Minibinder design against a Bacteroidota HMA domain-containing protein

Target sequence: MTELMVQVYNPGFIACDSIKKAMLSVPGVLAVNVSKEQETVTVMGYEVIRQSVLDKLTELGYPEKRNHSSYLFND

Starting binder, 94 residues: GAAPSSAELLREFAEALRRIRRRRGERRSPEEFFEELSRQLQRKFSRAMPRLFEILLRLASAAFSGDPPGDWDLNPGALREVAVFIREFRRILQ

The predicted pose of the binder on its target:
């Protein structure tokens, strides 16, 4: 099972349904949660490719937070 | 319509698990109890949803720990299978 939690900028109140629908369209995704309080998008599924999730979020205008997504530094 | 949302189904599932844990005589840890119950359900229903079962275990374990299950949406096909699973789960445990 794959579980991915992505920190994003400003998921917004209105965008949650759009984000959830888009995440469920990514191959392998079976479940999605959007947390406005923690500014996260979490997906669960099988053989979910992280980059596919990130690309879809970027297309929607919610790119990953670089400095929050890693305590080991994003580059 | 009349179909329950993903959040309603998962909340109902978590509440059912908490109620079963509180029944008289249960001495196993929440995780042990849930895993044994889940194995019984899988053996009884050969068509069980193996992929969704792991997701349900993850969410139910959070509910046993007192964490909220969250506001999850499920794939539409998965939603129908989860609804069937929850109904059979409750029927076995009455």
């Amino acid at each position: 099972m794959t579980e991915l939690m992505v920190q994003v900028y400003n998921p917004g109140f209105i965008a949650c349904d759009s984000i959830k629908k888009a995440m469920l369209s990514v191959p392998g995704v079976l479940a999605v949660n959007v947390s406005k309080e923690q500014e996260t998008v979490t997906v669960m599924g099988y053989e979910v490719i992280r980059q596919s999730v990130l690309d879809k979020l970027t297309e929607l205008g919610y790119p990953e937070k670089r400095n929050h997504s890693s305590y080991l530094f994003n580059d | 319509g009349a179909a329950p949302s993903s959040a309603e189904l998962l909340r109902e599932f978590a509440e059912a698990l908490r109620r079963i844990r509180r029944r008289r005589g249960e001495r196993r840890s929440p995780e042990e109890f849930f895993e044994e119950l889940s194995r019984q359900l899988q053996r009884k229903f050969s068509r069980a949803m193996p992929r969704l079962f792991e997701i349900l275990l993850r969410l139910a374990s959070a509910a046993f720990s007192g964490d909220p299950p969250g506001d999850w949406d499920l794939n539409p096909g998965a939603l129908r299978e989860v609804a069937v699973f929850i109904r059979e789960f409750r029927r076995i445990l009455q």

The site on the HMA domain comprised strand residues E3, M5, L30, A31, V32, N33, T42 and M44, helix residues K20 and L24, and loop residues M1, V29 and Y46. Binder helix 3 and the preceding R51 lay against target M1, E3, L30, A31, M44 and Y46. A binder loop, D71 to N75, ran along target L30 to N33 and reached K20.

Every structure and outcome here was computed, and none rests on a binding measurement. All mutations were in the binder, and each candidate was built from and compared with the incumbent, the best design so far.

Candidate 1. L52D+W72F underperformed badly in silico. L52 in helix 3 had touched target L30, while loop residue W72 had covered target A31, V32, N33, T42 and M44. The variant could not be placed reliably. A charge beside a leucine and a smaller ring over that broad patch were both plausible causes.

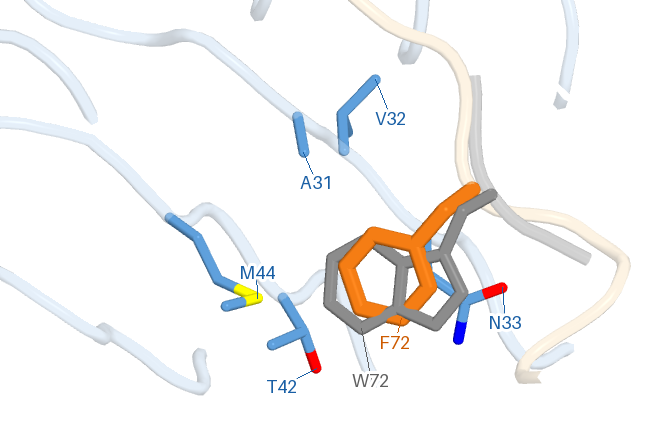
W72F near target A31, V32, N33, T42 and M44, with the old side chain gray, the new one orange and target residues blue. Each close-up shows one of several predicted models, with close polar atoms joined by dashes; the description keeps to bonds found in a majority of the models.

Candidate 2. R51L+E54F+L74R was expected to reduce affinity sharply. R51 and E54 had both hydrogen-bonded to target Y46, R51 through a backbone contact, and L74 had rested on target A31. No dependable complex emerged. Putting a charge in place of the nonpolar L74 may have hurt, but its effect could not be separated from the others.

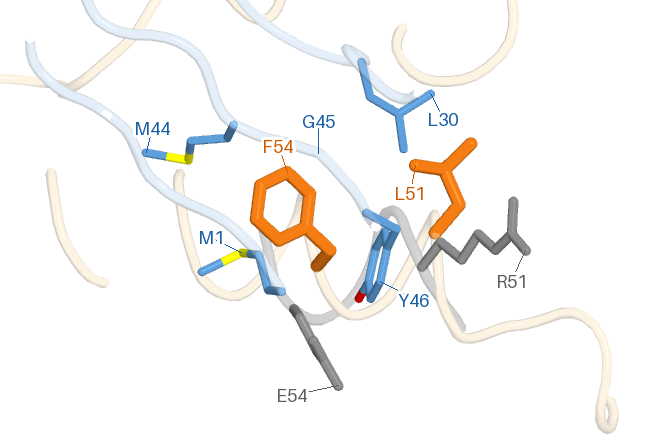
R51L+E54F overlaid on the earlier pose, near target M1, L30 and Y46.

Candidate 3. L52E+L74D fell far short of the incumbent in silico. Both leucines had met nonpolar target residues, L30 and A31, and the variant's position was uncertain. Carboxylates are costly to remove from water, which probably made them poor partners for this surface.

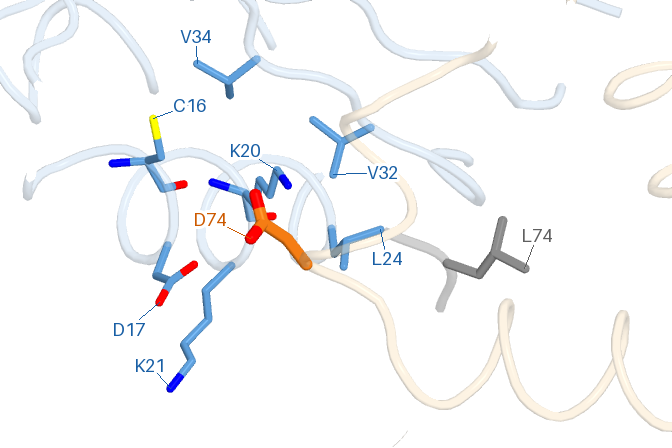
L74D overlaid on the earlier pose, near target K20, L24 and V32.

Candidate 4. R51L+L74G also underperformed by a wide margin in silico, with no reliable binding mode. Leucine replaced the arginine lying against target Y46, and glycine removed the side chain at target A31. Since no charge was added at 74, lost bulk or a looser loop was a possible explanation.

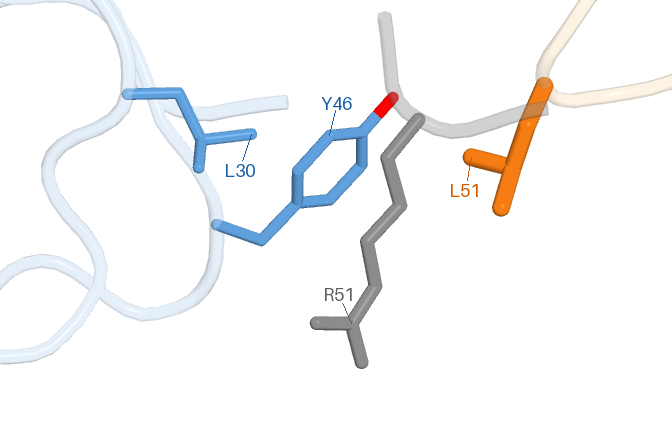
R51L overlaid on the earlier pose, beside target L30 and Y46.

Candidate 5. For I55M+L59A+N75F, a large drop in affinity was expected. I55 had sat among target M1, L30, A31 and M44, L59 had grazed M44, and N75 had paired its backbone with L30. The new arrangement was unresolved. Flexible methionine and small alanine may have weakened the nonpolar face of helix 3, though the bulky F75 could also have contributed.

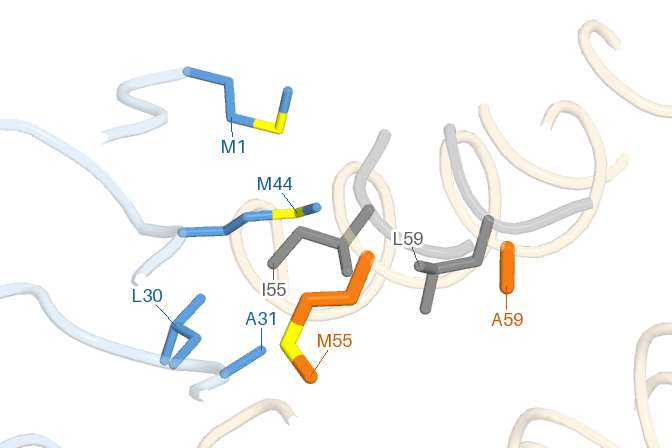
I55M+L59A overlaid on the earlier pose, facing target M1, L30, A31 and M44.

Candidate 6. R58W+L74G underperformed severely in silico and could not be positioned with confidence. R58 in helix 3 had formed a salt bridge with target E3 while lying against M44. Tryptophan could not supply that charge pair, but L74G had already appeared in a heavy loss, so the blame was unclear.

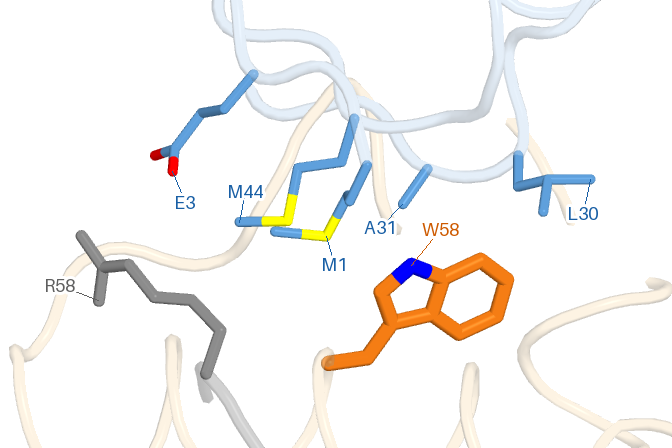
R58W overlaid on the earlier pose, near target M1, E3 and M44.

Candidate 7. R58L+D73K was expected to reduce affinity. L58 touched target M1 and M44 but lost the bridge to E3. K73 kept the backbone hydrogen bond to target V32 and reached L24, yet set a positive charge against K20, its former salt-bridge partner. The added nonpolar contact apparently did not offset these electrostatic changes.

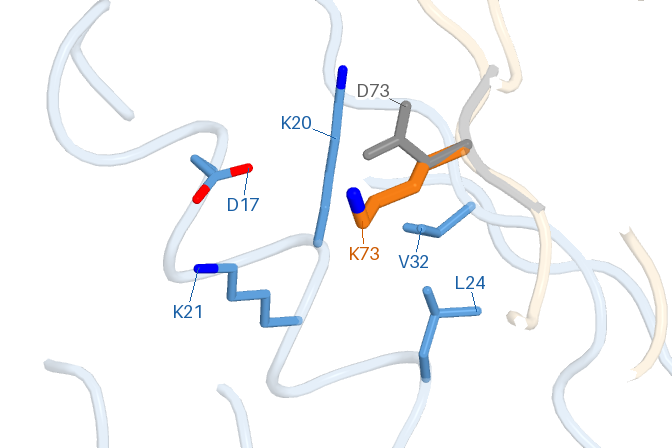
D73K near target K20, L24 and V32.

Candidate 8. G70S+D73G+N75V performed about as well as the incumbent in silico and was not kept. S70, like the glycine, only brushed target N33. G73 gave up the salt bridge to target K20, but the backbone bonds from 73 to V32 and from 75 to L30 survived. This suggested that the loop relied more on its main chain than on these side chains.

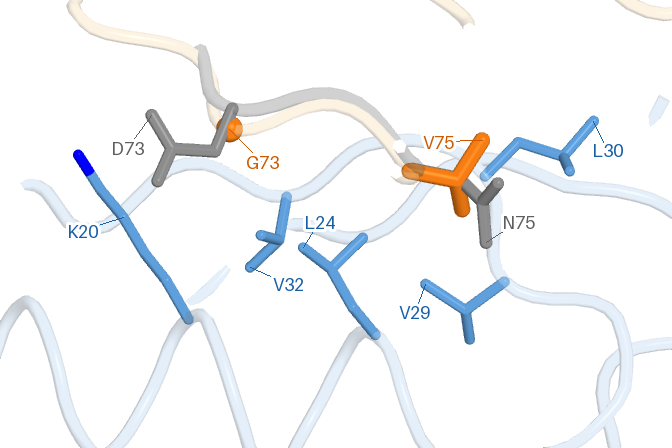
D73G+N75V near target K20, L30 and V32.

Candidate 9. R58N+G70N underperformed in silico, and its placement was doubtful. Asparagine at 58 was short and neutral, unable to reproduce the bridge to target E3. The loss of loop glycine 70, near target N33, might also have mattered, although serine had been tolerated there.

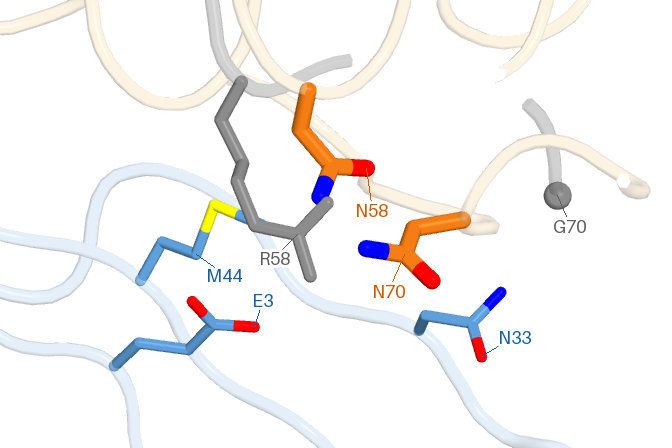
R58N+G70N overlaid on the earlier pose, near target E3, N33 and M44.

Candidate 10. R51A+I55S+L74V was expected to reduce affinity greatly. Every side chain shrank, at positions that had met target Y46, the patch around M44, and A31, respectively. No trustworthy pose resulted. A small polar serine seemed especially ill suited to the methionines and leucine around position 55.

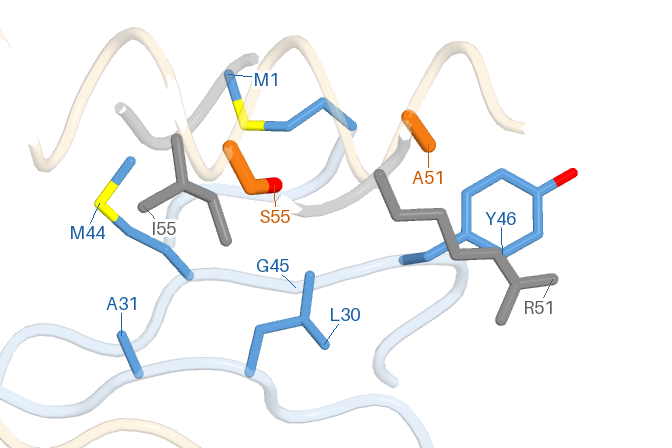
I55S+R51A near target M1, L30, M44 and Y46.

Candidate 11. R51A+L52I+L74R trailed far behind in silico, again without a credible complex. It trimmed the side chain beside target Y46, altered the branching against L30 and put a charge where leucine had met A31. Position 74 had now changed in several large losses, though never alone.

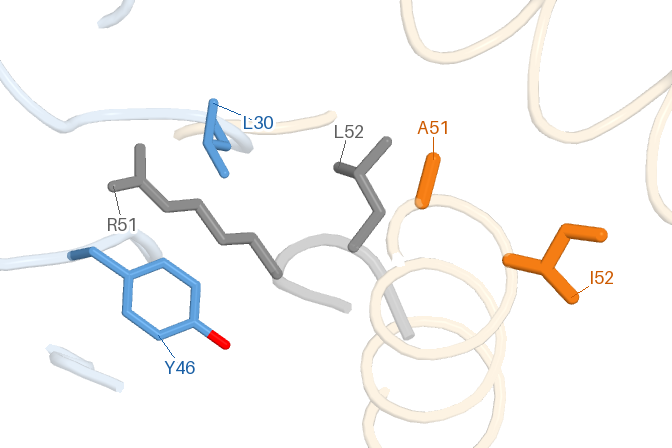
R51A+L52I overlaid on the earlier pose, beside target L30 and Y46.

Candidate 12. D71Q+N75S+R87D was expected to leave affinity essentially unchanged and was not kept. Q71 retained a backbone hydrogen bond to target K20 but lost the salt bridge and the bond to N33. S75 preserved backbone pairing with target L30, and position 87 in helix 4 made no lasting target contact. The acid at 71 thus appeared dispensable.

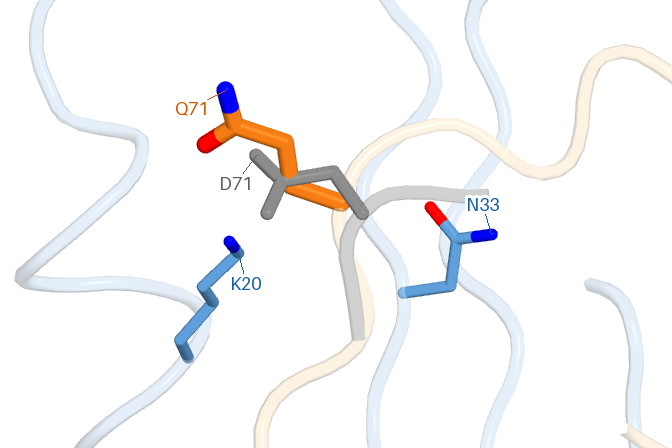
D71Q beside target K20 and N33.

Candidate 13. I55W+L74D underperformed heavily in silico, leaving the binder's position undetermined. Tryptophan may have been too large for the space among target M1, L30, A31 and M44. Aspartate at 74, previously part of another large loss, was an equally plausible cause.

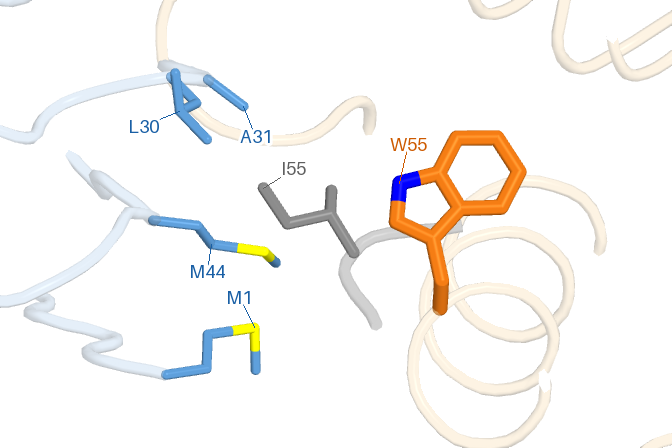
I55W overlaid on the earlier pose, among target M1, L30, A31 and M44.

Candidate 14. R51D+E54Q roughly matched the incumbent in silico, so the starting design remained in place. Both positions lost their hydrogen bonds to target Y46, while D51 still touched that ring and Q54 still touched M1. Those bonds seemed to matter little, which cast doubt on the loss of R51 as the cause of earlier setbacks.

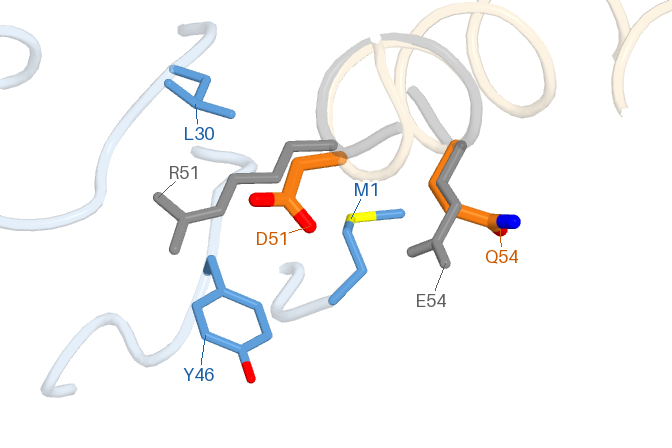
R51D+E54Q near target M1, L30 and Y46.

Candidate 15. A62F+D71S outperformed the incumbent in silico and replaced it. In helix 3, A62 had made no lasting contact, whereas F62 reached target M44. S71 lost the salt bridge to target K20, kept the backbone bonds to K20 and N33, and added a hydrogen bond to N33. Binder I55 also gained contact with target Y46, while L74 lost A31. Wider nonpolar coverage and a compact polar residue at 71 could each have helped.

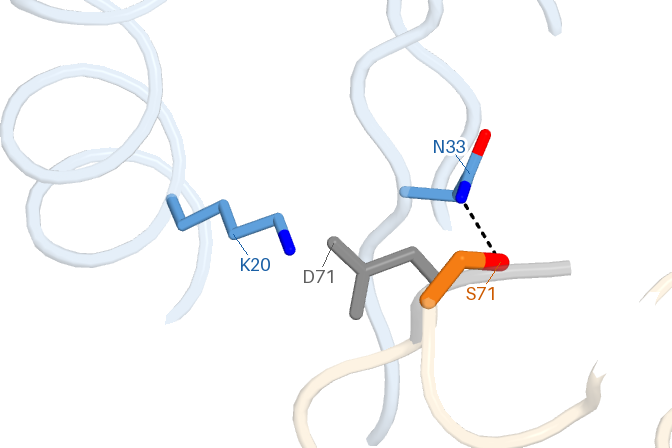
D71S beside target K20 and N33.

Candidate 16. L9V+E54P+I55V was expected to enhance affinity and became the incumbent. Position 9 in helix 1 stayed out of the interface. P54 lost the hydrogen bond to target Y46, and V55 kept M1 and M44 but let go of L30 and Y46. Binder S71 exchanged its added bond to target N33 for one to K20. These contacts did not explain the gain, though proline may have suited the first turn of helix 3.

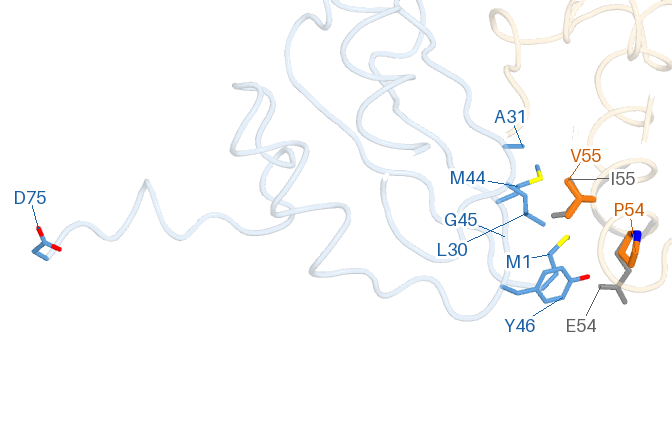
I55V+E54P near target M1, L30, M44 and Y46.

Candidate 17. With V55A+R58K, the design underperformed markedly in silico. A55 touched target M1 but no longer M44. K58 preserved the bridge to target E3 and contact with M44 but lost M1. Binder F62 also left M44, although L74 regained A31. Keeping the charge pair was therefore insufficient, and thinner coverage of the target methionines was the likely problem.

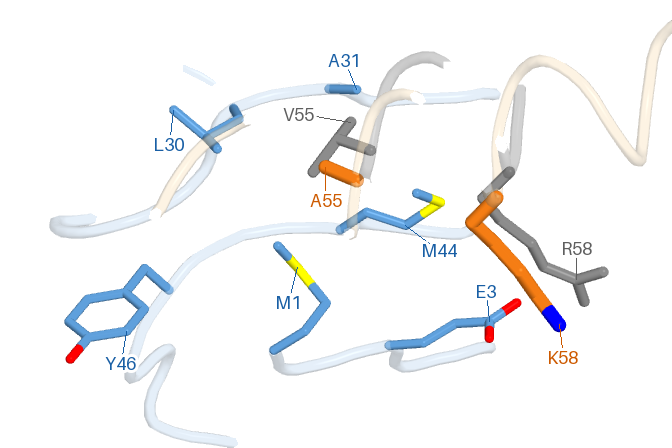
R58K+V55A near target M1, E3 and M44.

Candidate 18. L52M+L59F+W72F was expected to reduce affinity. M52 still met target L30, but F59 lost the contact L59 had made with M44. F72 held target N33 and M44 while giving up A31, V32 and T42. Binder V55 and F62 also came away from M44. Despite gains elsewhere, including a backbone bond from S71 to target V34, the phenylalanines appeared to fit the strand surface less well.

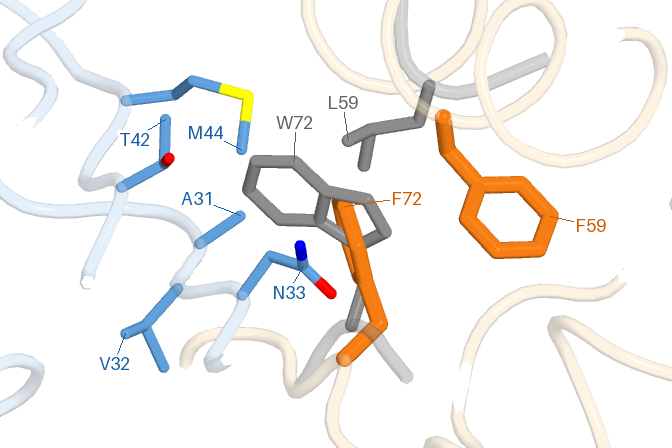
W72F+L59F near target A31, V32, N33, T42 and M44.

Candidate 19. L59I+D67V outperformed the incumbent in silico, and both mutations were kept. I59 maintained contact with target M44, and loop residue V67 brushed N33, where the aspartate had made no lasting contact. Binder F62 shifted from target M44 to E3, S71 returned its extra hydrogen bond from K20 to N33, and L74 regained A31. A subtle improvement in fit was plausible, but neither mutation could be credited alone.

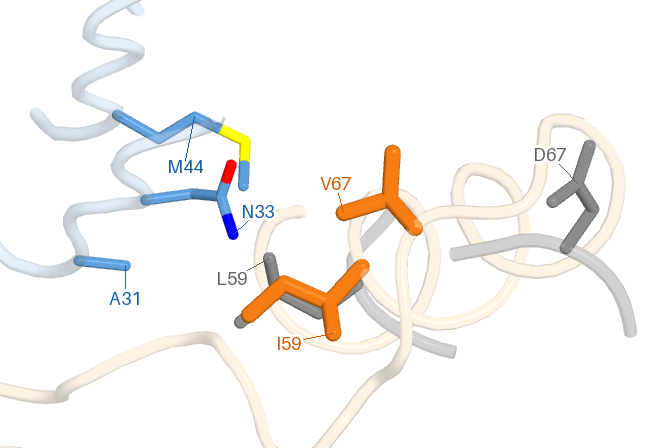
L59I+D67V near target A31, N33 and M44.

Candidate 19 was the best design overall, carrying L9V+E54P+I55V+L59I+A62F+D67V+D71S. It far outperformed the starting binder in silico, with a confidently predicted interface.

Final sequence: GAAPSSAEVLREFAEALRRIRRRRGERRSPEEFFEELSRQLQRKFSRAMPRLFPVLLRIASFAFSGVPPGSWDLNPGALREVAVFIREFRRILQ

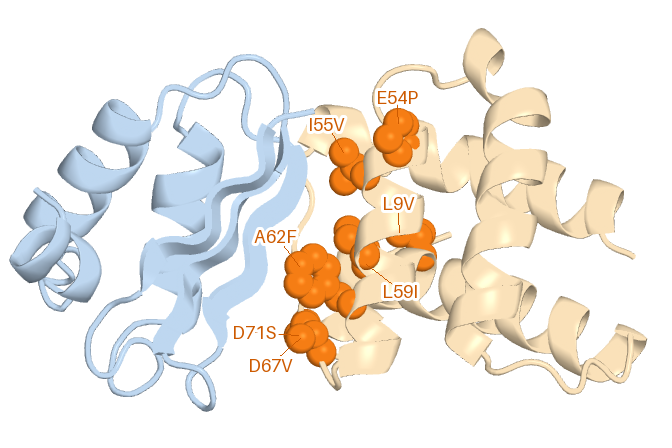
The final complex, with the target pale blue, the binder pale orange and side chains that differ from the start as orange spheres.

The predictions favored a nonpolar face on binder helix 3, centered on target M44: leucine at 52 against L30, valine at 55 against M1 and M44, and isoleucine at 59 against M44. F62 extended that face to target E3 and M5. Arginine suited 58, apparently because it both paired with E3 and covered the methionines. In the binder loop, they favored tryptophan at 72 across target A31 to N33, T42 and M44, leucine at 74, a small polar residue at 71, and backbone pairing from 73 and 75 to target V32 and L30. The salt bridges to target K20 and hydrogen bonds to Y46 looked negotiable.

The predictions argued against acids at binder 52, very small or bulky residues at 55, phenylalanine at 59 or 72, lysine at 73, and replacing R58 or L74. Every mutation was tested alongside others, so these preferences remained inferences from combinations.